Interviewer: How does a small protein grip a site that offers an exposed strand edge, a short helix and an acidic loop, with positive and negative charges close together? The target is a bacterial NUDIX hydrolase, possibly just one domain of it, and the design is an 87-residue minibinder.

Target sequence: MTNINKIPMVRITWLDARDMETGWLPIKEIIDAPLAVCQEVGYMVVNNDDKIVIMRSWCIDKDDNHGGGAIAIPRGWVRKIEYLKVEYATR

Starting binder: GKKEYTIITVTVRARAILEDDDGEEEEVEAEEEGIKTVEPDENIMAILNALIYKVDKAATEKLLDAYPNATIIAVEIEVEKKVKVEN

Modelled complex:
């Protein structure tokens, strides 16, 4: 059972498929197109040799174990993991 | 005949914050490298997934072994692939 009180908040940077313009492009530009560099912020509930899974939301009510806005990212696509913490503004 | 294979090199740098003996915060880091040779009939993505996780864990453990009270703040991953052809 996952200890929900120990779930880190993270920003994950990964390489993903890139949608290119649907019009005509020089073939060299198509060949040379880089992968998309993507970022997502969330609660990292899985980090293993297969994937990272983050969820953007969870319900913190007692007895209500639900998360939302989840994405699973293949481990080999991931390029950076940043561990975040809450900072409180001075009133 | 000729053999084609891929050499994958993964480098992971883990970074953390440590409070020194004088009470000041200091950024510390550790780095690990892993290398894997992939034959043409092997699943390169599965191998890369596993290698990245292994090297990430090794870098993180190395950092925390050296600085047990440090707080990990980031992990950066570099991947290099080289294709080789040999007879």

Designer: It has to satisfy backbone groups and charges that water would otherwise look after. Every structure and binding effect here is computed, not measured. At the start, the binder's third strand pairs with the target's strand from Arg79 to Tyr83. Its first helix lies against target Arg75 and Gly76 and the loop from Asn48 to Asp50. Each step mutates the binder and is compared with the best design so far.

Interviewer: Binder Lys3 and Lys36, in the first two strands, have no steady target contact. Any binding penalty from p.Lys3Arg/p.Lys36Arg?

Designer: None is predicted, and no bonus either. The arginines keep the charge and find no lasting partner, so the starting design stays.

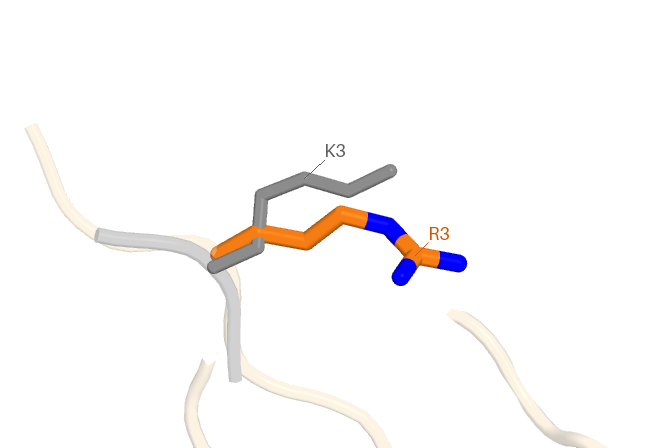
The p.Lys3Arg site, with no target residue near enough to draw; close-ups show old side chains in gray, new ones in orange and target residues in blue. The close-ups each come from a single predicted structure, whose polar contacts are dashed; some don't hold up in repeat predictions, and the text doesn't count them.

Interviewer: Ile72, in the third strand, rests against target Tyr83. Does p.Ile72Met favour or disfavour binding?

Designer: Neither, in the model, so it isn't kept. Methionine offers Tyr83 another hydrophobic surface, though a few contacts shift elsewhere, including the loss of binder Asn49's hydrogen bond to the target Asp50 backbone.

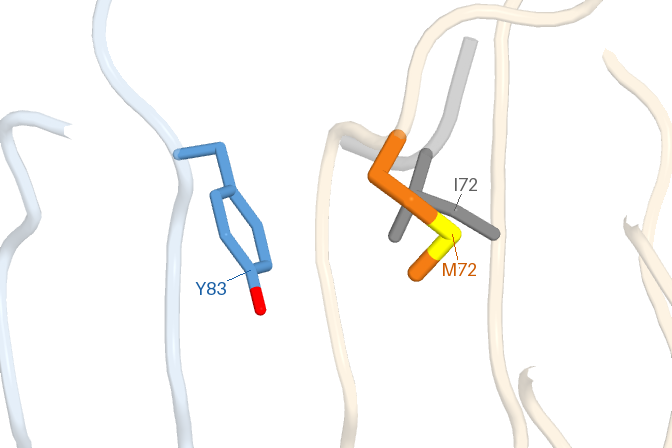
The p.Ile72Met mutation beside target Tyr83.

Interviewer: Nearby, Ala74 only grazes target Ile81, Glu82 and Tyr83. Suppose I say p.Ala74Gly would impair recognition. True?

Designer: True, predicted recognition falls sharply, with no reliable bound structure. Glycine is flexible and a poor strand former, so it may loosen the strand that pairs with the target. It is discarded.

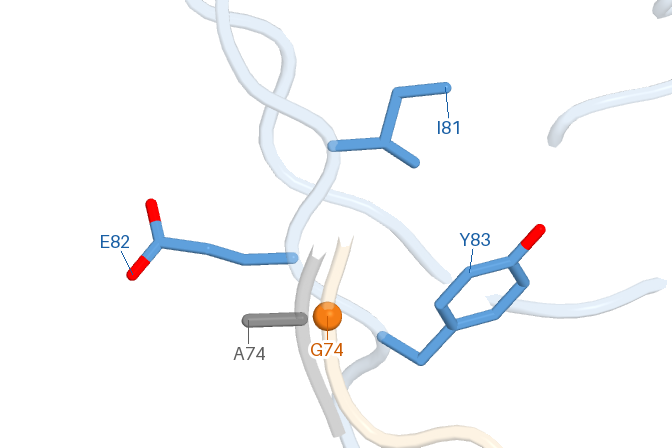
The p.Ala74Gly mutation with target Ile81, Glu82 and Tyr83.

Interviewer: On the helix, Tyr53 lies against target Asn48 and Asp49. Is there a cost to p.Tyr53Lys?

Designer: Yes, a large predicted one, and the model cannot place the binder with confidence. A flexible lysine probably cannot replace the ring's broad surface against that loop, even with an aspartate nearby. Tyrosine stays.

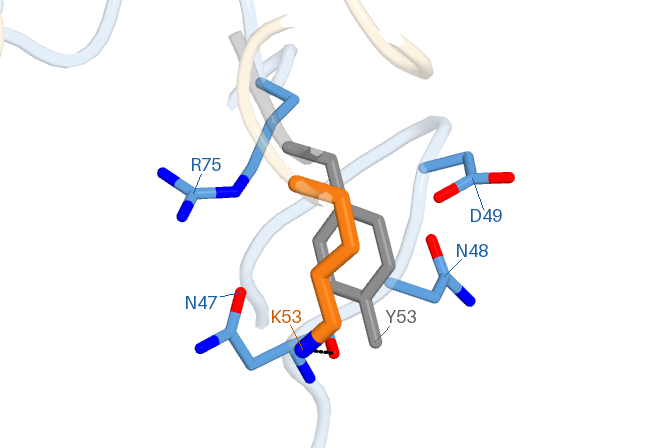
The p.Tyr53Lys mutation with target Asn47, Asn48, Asp49 and Arg75.

Interviewer: Ile52 touches target Arg75 and Gly76, and binder Asp56 forms a salt bridge with that arginine. Which way does p.Ile52Leu/p.Asp56Glu move binding?

Designer: It disfavours predicted binding and is dropped. Leu52 touches the same residues, Glu56 keeps the bridge and adds a hydrogen bond to target Asn47, and binder Tyr53 now reaches Arg75. Those contacts don't explain the decline, and neither mutation can be blamed alone.

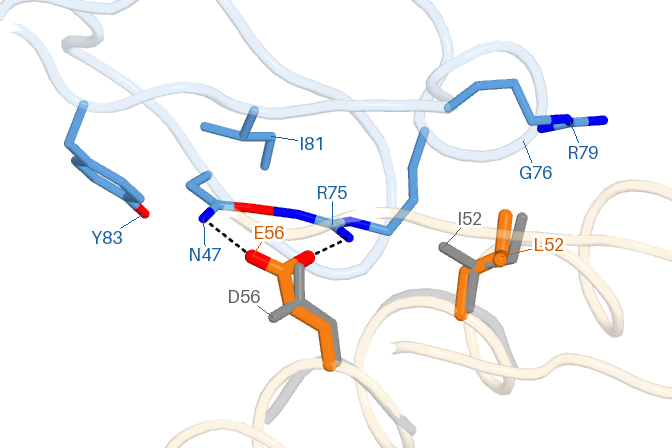
The p.Ile52Leu/p.Asp56Glu pair with target residues including Asn47, Arg75 and Gly76.

Interviewer: Asp21, in a loop, has no stable target contact, while Met45, in the helix, just brushes target Trp77. Would p.Asp21Glu/p.Met45Glu impair recognition?

Designer: No, recognition is predicted to improve, and this becomes the best design so far. Neither glutamate holds a steady contact, so the interface gives no clear reason, and the credit belongs to the pair.

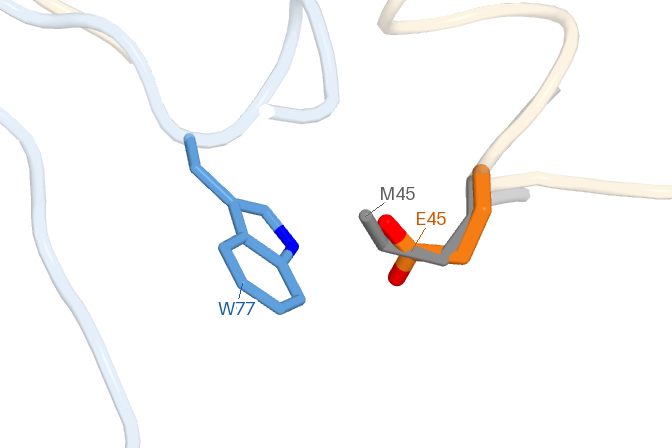
The p.Met45Glu mutation near target Trp77.

Interviewer: Binder Arg15, in the first strand, sits near the like charge of target Lys80, and Leu48, in the helix, rests on target Gly76. Any penalty from p.Arg15Met/p.Leu48Tyr?

Designer: No predicted penalty, but no bonus, so neither is kept. The charge pairing disappears, and Tyr48 stays against Gly76 while hydrogen-bonding to its backbone and to target Arg79. Such bonds may only replace those made with water.

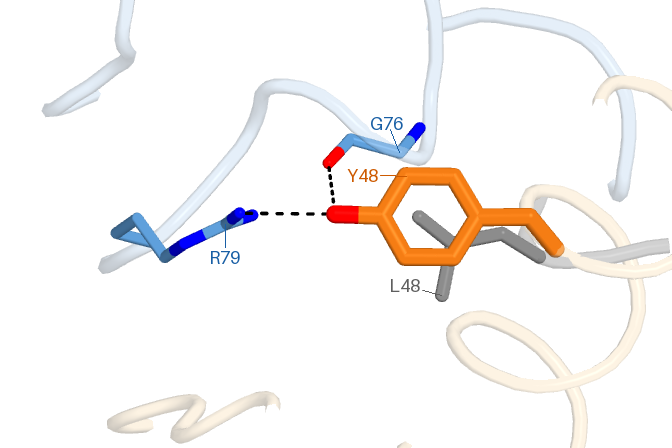
The p.Leu48Tyr mutation with target Gly76 and Arg79.

Interviewer: The helix's Asn49 hydrogen-bonds to the backbones of target Asp50 and Gly76 and leans on Arg75. Binder Val79, in the third strand, touches target Arg79. Does p.Asn49Lys/p.Val79Gln favour binding?

Designer: It strongly disfavours it in the model and is rejected. Lys49 trades its backbone bonds for a salt bridge with Asp50. Gln79 still touches Arg79 and bonds to the Gly76 backbone, while binder Leu48 loses Gly76 and Tyr53 loses target Asn47. The helix may sit less well without its asparagine, though either mutation could contribute.

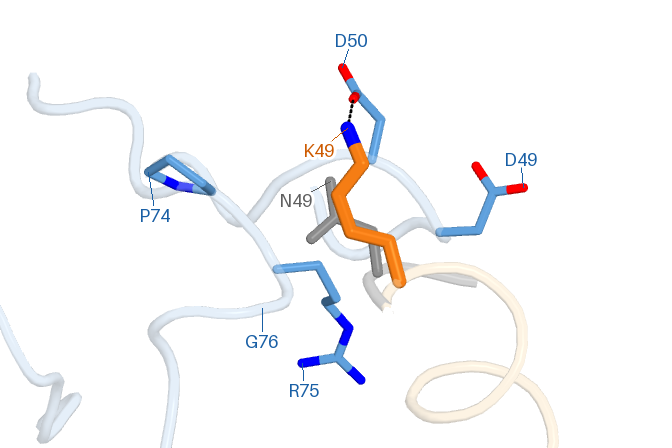
The p.Asn49Lys mutation with target Asp49, Asp50, Pro74, Arg75 and Gly76.

Interviewer: Tyr53 now covers target Asn47, Asn48 and Asp49, and Asp56 still pairs with target Arg75. True or false: p.Tyr53Asn/p.Asp56Glu would impair recognition?

Designer: True, and severely by prediction, so it goes no further. Glu56 retains the bridge, but Asn53 reaches only Asp49, albeit with a hydrogen bond. Binder Leu48 loses target Gly76, and binder Asn49 loses its bond to target Asp50. Reduced loop coverage is a plausible cause, but the glutamate may share responsibility.

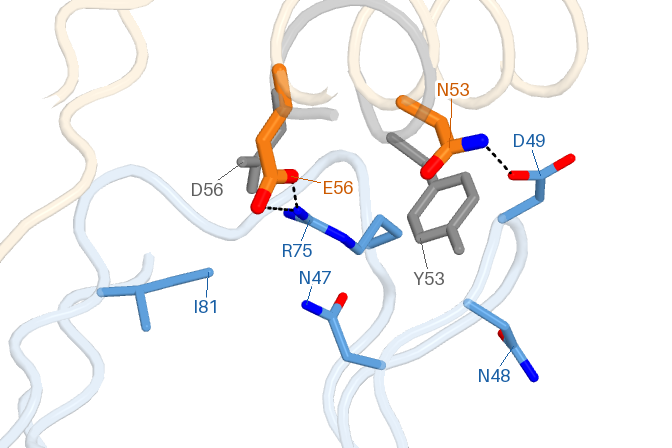
The p.Tyr53Asn/p.Asp56Glu pair with target residues including Asn47, Asn48, Asp49 and Arg75.

Interviewer: Take that Asp56 bridge to target Arg75 together with Ile72's contact on target Tyr83. Does p.Asp56Gln/p.Ile72Met carry a penalty?

Designer: A heavy predicted one, with no dependable complex, so both are dropped. The methionine alone was neutral in the starting design, which casts suspicion on glutamine: lacking a charge, it cannot form the salt bridge.

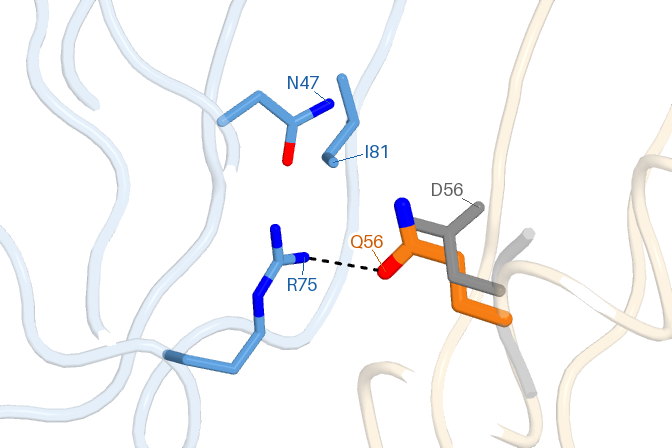
The p.Asp56Gln mutation with target Asn47, Arg75 and Ile81.

Interviewer: Arg15 is still near target Lys80, and the helix's Ala50 makes a backbone-to-backbone hydrogen bond with target Asp49. Does p.Arg15Thr/p.Ala50Glu help or hinder binding?

Designer: Predicted binding is about unchanged, and the pair isn't adopted. Thr15 has no persistent contact, and Glu50 merely skims Asp49. Relieving one repulsion might offset losing the backbone bond, or both effects might be small.

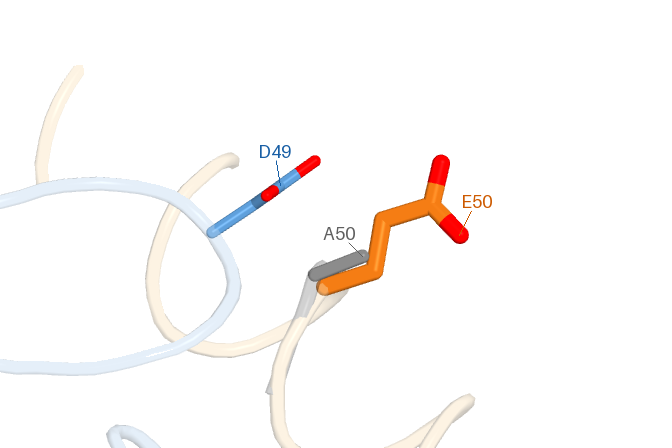
The p.Ala50Glu mutation beside target Asp49.

Interviewer: Ala46, in the helix, makes no steady contact, and Ala74 lightly touches target Ile81 through Tyr83. Is it true that p.Ala46Lys/p.Ala74Val would impair recognition?

Designer: No, modelled recognition improves, giving a new best design so far. Lys46 has no regular partner, Val74 packs against target Lys80 and Glu82, and binder Arg15 is no longer close to Lys80. Beta-branched valine suits strands, which would fit glycine's poor showing here, but the lysine's share cannot be separated.

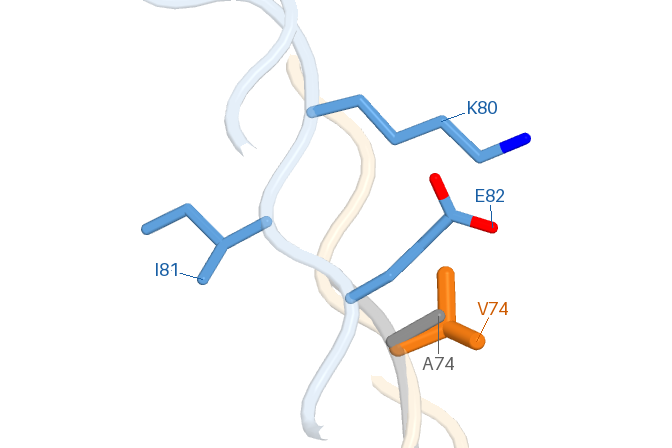
The p.Ala74Val mutation with target Lys80, Ile81 and Glu82.

Interviewer: Ile52 still lies on target Arg75 and Gly76. Any binding penalty from p.Ile52Val?

Designer: None; it's a predicted bonus, and it is carried forward. Valine keeps both contacts, while binder Asn49 gains packing against target Asp50 and a hydrogen bond to the Arg75 backbone. One carbon fewer probably lets the helix settle closer, consistent with the decline in the pair containing leucine.

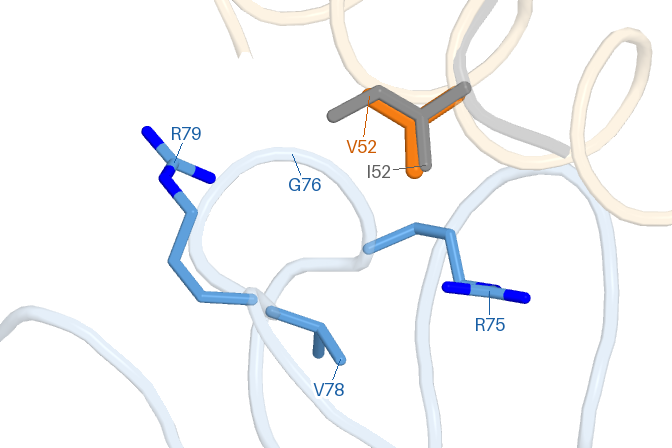
The p.Ile52Val mutation with target Arg75, Gly76, Val78 and Arg79.

Interviewer: Tyr53 spans target Asn47 to Asp49, and the third strand's Val75 pairs its backbone with target Ile81. How does p.Tyr53Leu/p.Val75Leu affect binding?

Designer: It greatly disfavours computed binding and is set aside. Leu75 keeps the pairing and adds packing on Ile81. Leu53 holds Asn48 and Asp49 but exchanges Asn47 for target Arg75. Binder Asn49 loses its newly gained contacts, and Ala50 its backbone bond. That suggests a displaced helix, though either leucine could be responsible.

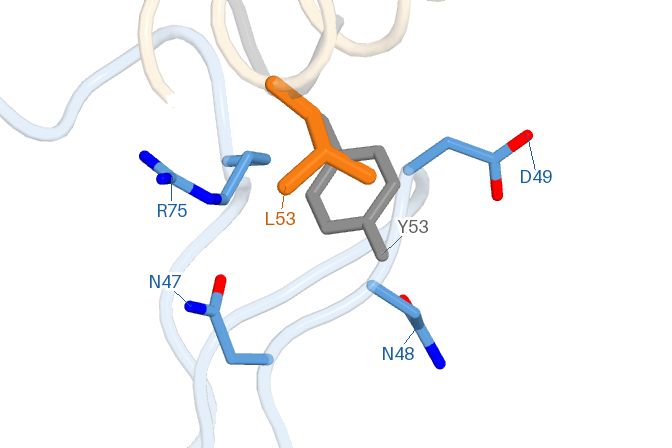
The p.Tyr53Leu mutation with target Asn47, Asn48, Asp49 and Arg75.

Interviewer: Consider Tyr53 on that loop again, along with Ile73, whose backbone pairs with target Tyr83. Would p.Tyr53Arg/p.Ile73Thr impair recognition?

Designer: Yes, predicted recognition is impaired, so neither is retained. Thr73 preserves the pairing. Arg53 covers all three loop residues but also brings its positive charge against target Arg75, and binder Asn49 loses its bond to that backbone. Arginine's flat end may partly imitate the ring, at the price of repulsion, but threonine's effect is unresolved.

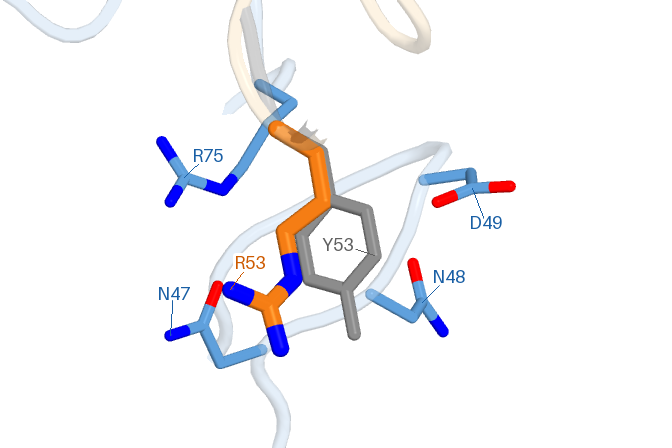
The p.Tyr53Arg mutation with target Asn47, Asn48, Asp49 and Arg75.

Interviewer: Binder Asn49 now bonds to the backbones of target Asp50, Arg75 and Gly76, and packs against the first two. Any cost to p.Asn49Met?

Designer: A large predicted cost, so asparagine stays. Methionine touches target Asp50, Pro74 and Arg75 but makes none of those hydrogen bonds. Binder Ala50 loses its backbone bond, and Tyr53 picks up Arg75. Hydrophobic contact seems a poor substitute where backbone groups need polar partners.

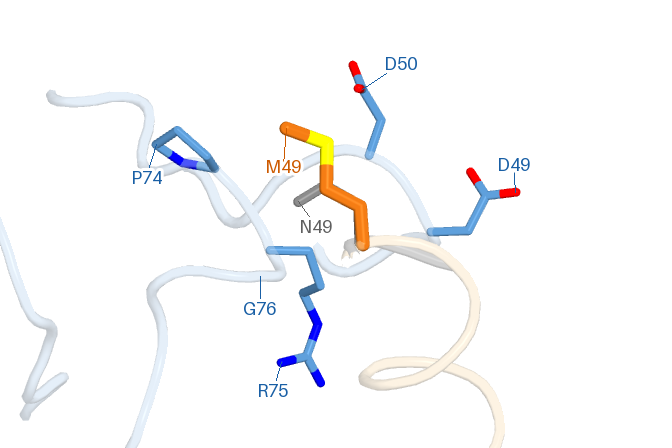
The p.Asn49Met mutation with target Asp49, Asp50, Pro74, Arg75 and Gly76.

Interviewer: Besides Asn49's three backbone partners, neighbouring Ala50 bonds to the backbone of target Asp49. Does p.Asn49Leu/p.Ala50Arg favour or disfavour binding?

Designer: It disfavours predicted binding heavily, yields no trustworthy arrangement and is discarded. Leucine resembles asparagine in shape, but its side chain cannot hydrogen-bond. That may be enough, although the arginine could also interfere.

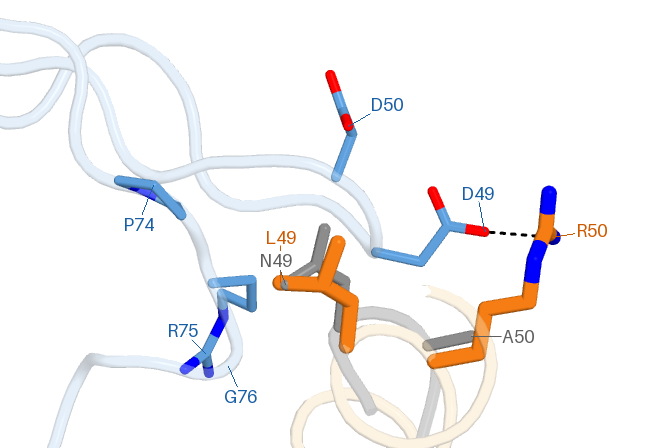
The p.Asn49Leu/p.Ala50Arg pair with target Asp49, Asp50, Pro74, Arg75 and Gly76.

Interviewer: With Asn49 linking target Asp50, Arg75 and Gly76, suppose I claim p.Asn49Tyr would impair recognition. True?

Designer: True, modelled recognition is much poorer, and the mutation isn't kept. The ring touches all three, plus target Pro74, yet the hydrogen bonds vanish, as does binder Ala50's. Every replacement here points toward a need for a compact amide.

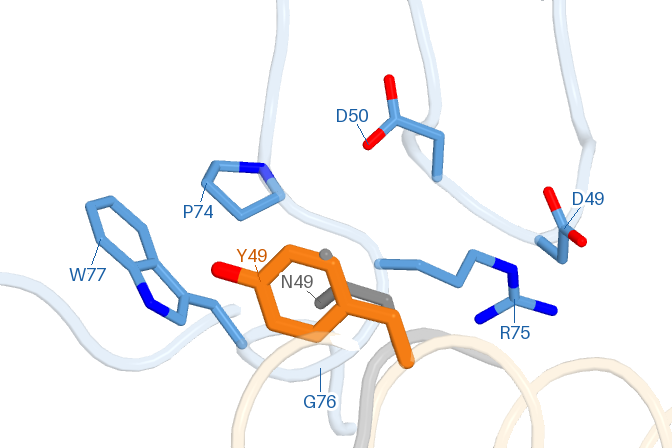
The p.Asn49Tyr mutation with target Asp49, Asp50 and Pro74 through Trp77.

Interviewer: Which design comes out best overall?

Designer: The one carrying p.Asp21Glu/p.Met45Glu/p.Ala46Lys/p.Ile52Val/p.Ala74Val. Its predicted binding is far better than the starting design's, and its interface is modelled with confidence.

Final binder: GKKEYTIITVTVRARAILEDEDGEEEEVEAEEEGIKTVEPDENIEKILNALVYKVDKAATEKLLDAYPNATIIVVEIEVEKKVKVEN

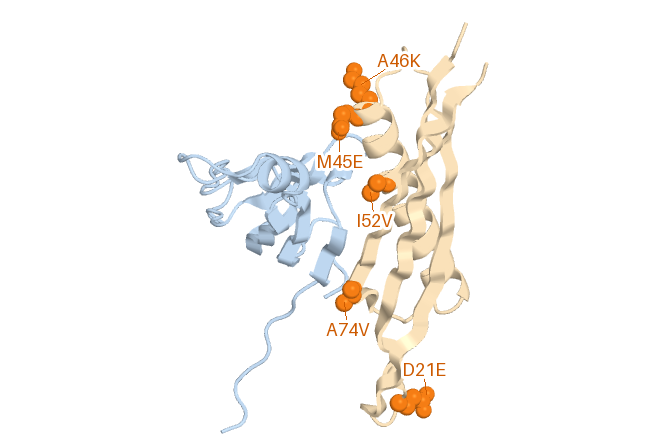
The whole final complex, with the target in pale blue, the binder in pale orange and side chains that differ from the start as orange spheres.

Interviewer: What does this target want from a binder?

Designer: The predictions favour a paired strand beside a closely seated helix. Binder Ile73, Val75 and Ile77 hydrogen-bond through their backbones to target Tyr83, Ile81 and Arg79. Binder Val74 and Glu76 meet target Lys80, through packing and a salt bridge, while position 72 accepts isoleucine or methionine against Tyr83.

On the binder's helix, the predictions favour asparagine at 49 to engage the target backbone, a small valine at 52 against target Arg75 and Gly76, tyrosine at 53 across the target loop, and probably a short acidic side chain at 56 for Arg75. They argue against glycine at 74, hydrophobic or bulky replacements at 49, and positive charge or lost loop coverage at 53. Extra hydrogen bonds or salt bridges bring no assured predicted gain, especially when they displace the backbone bonds that appear to seat the helix.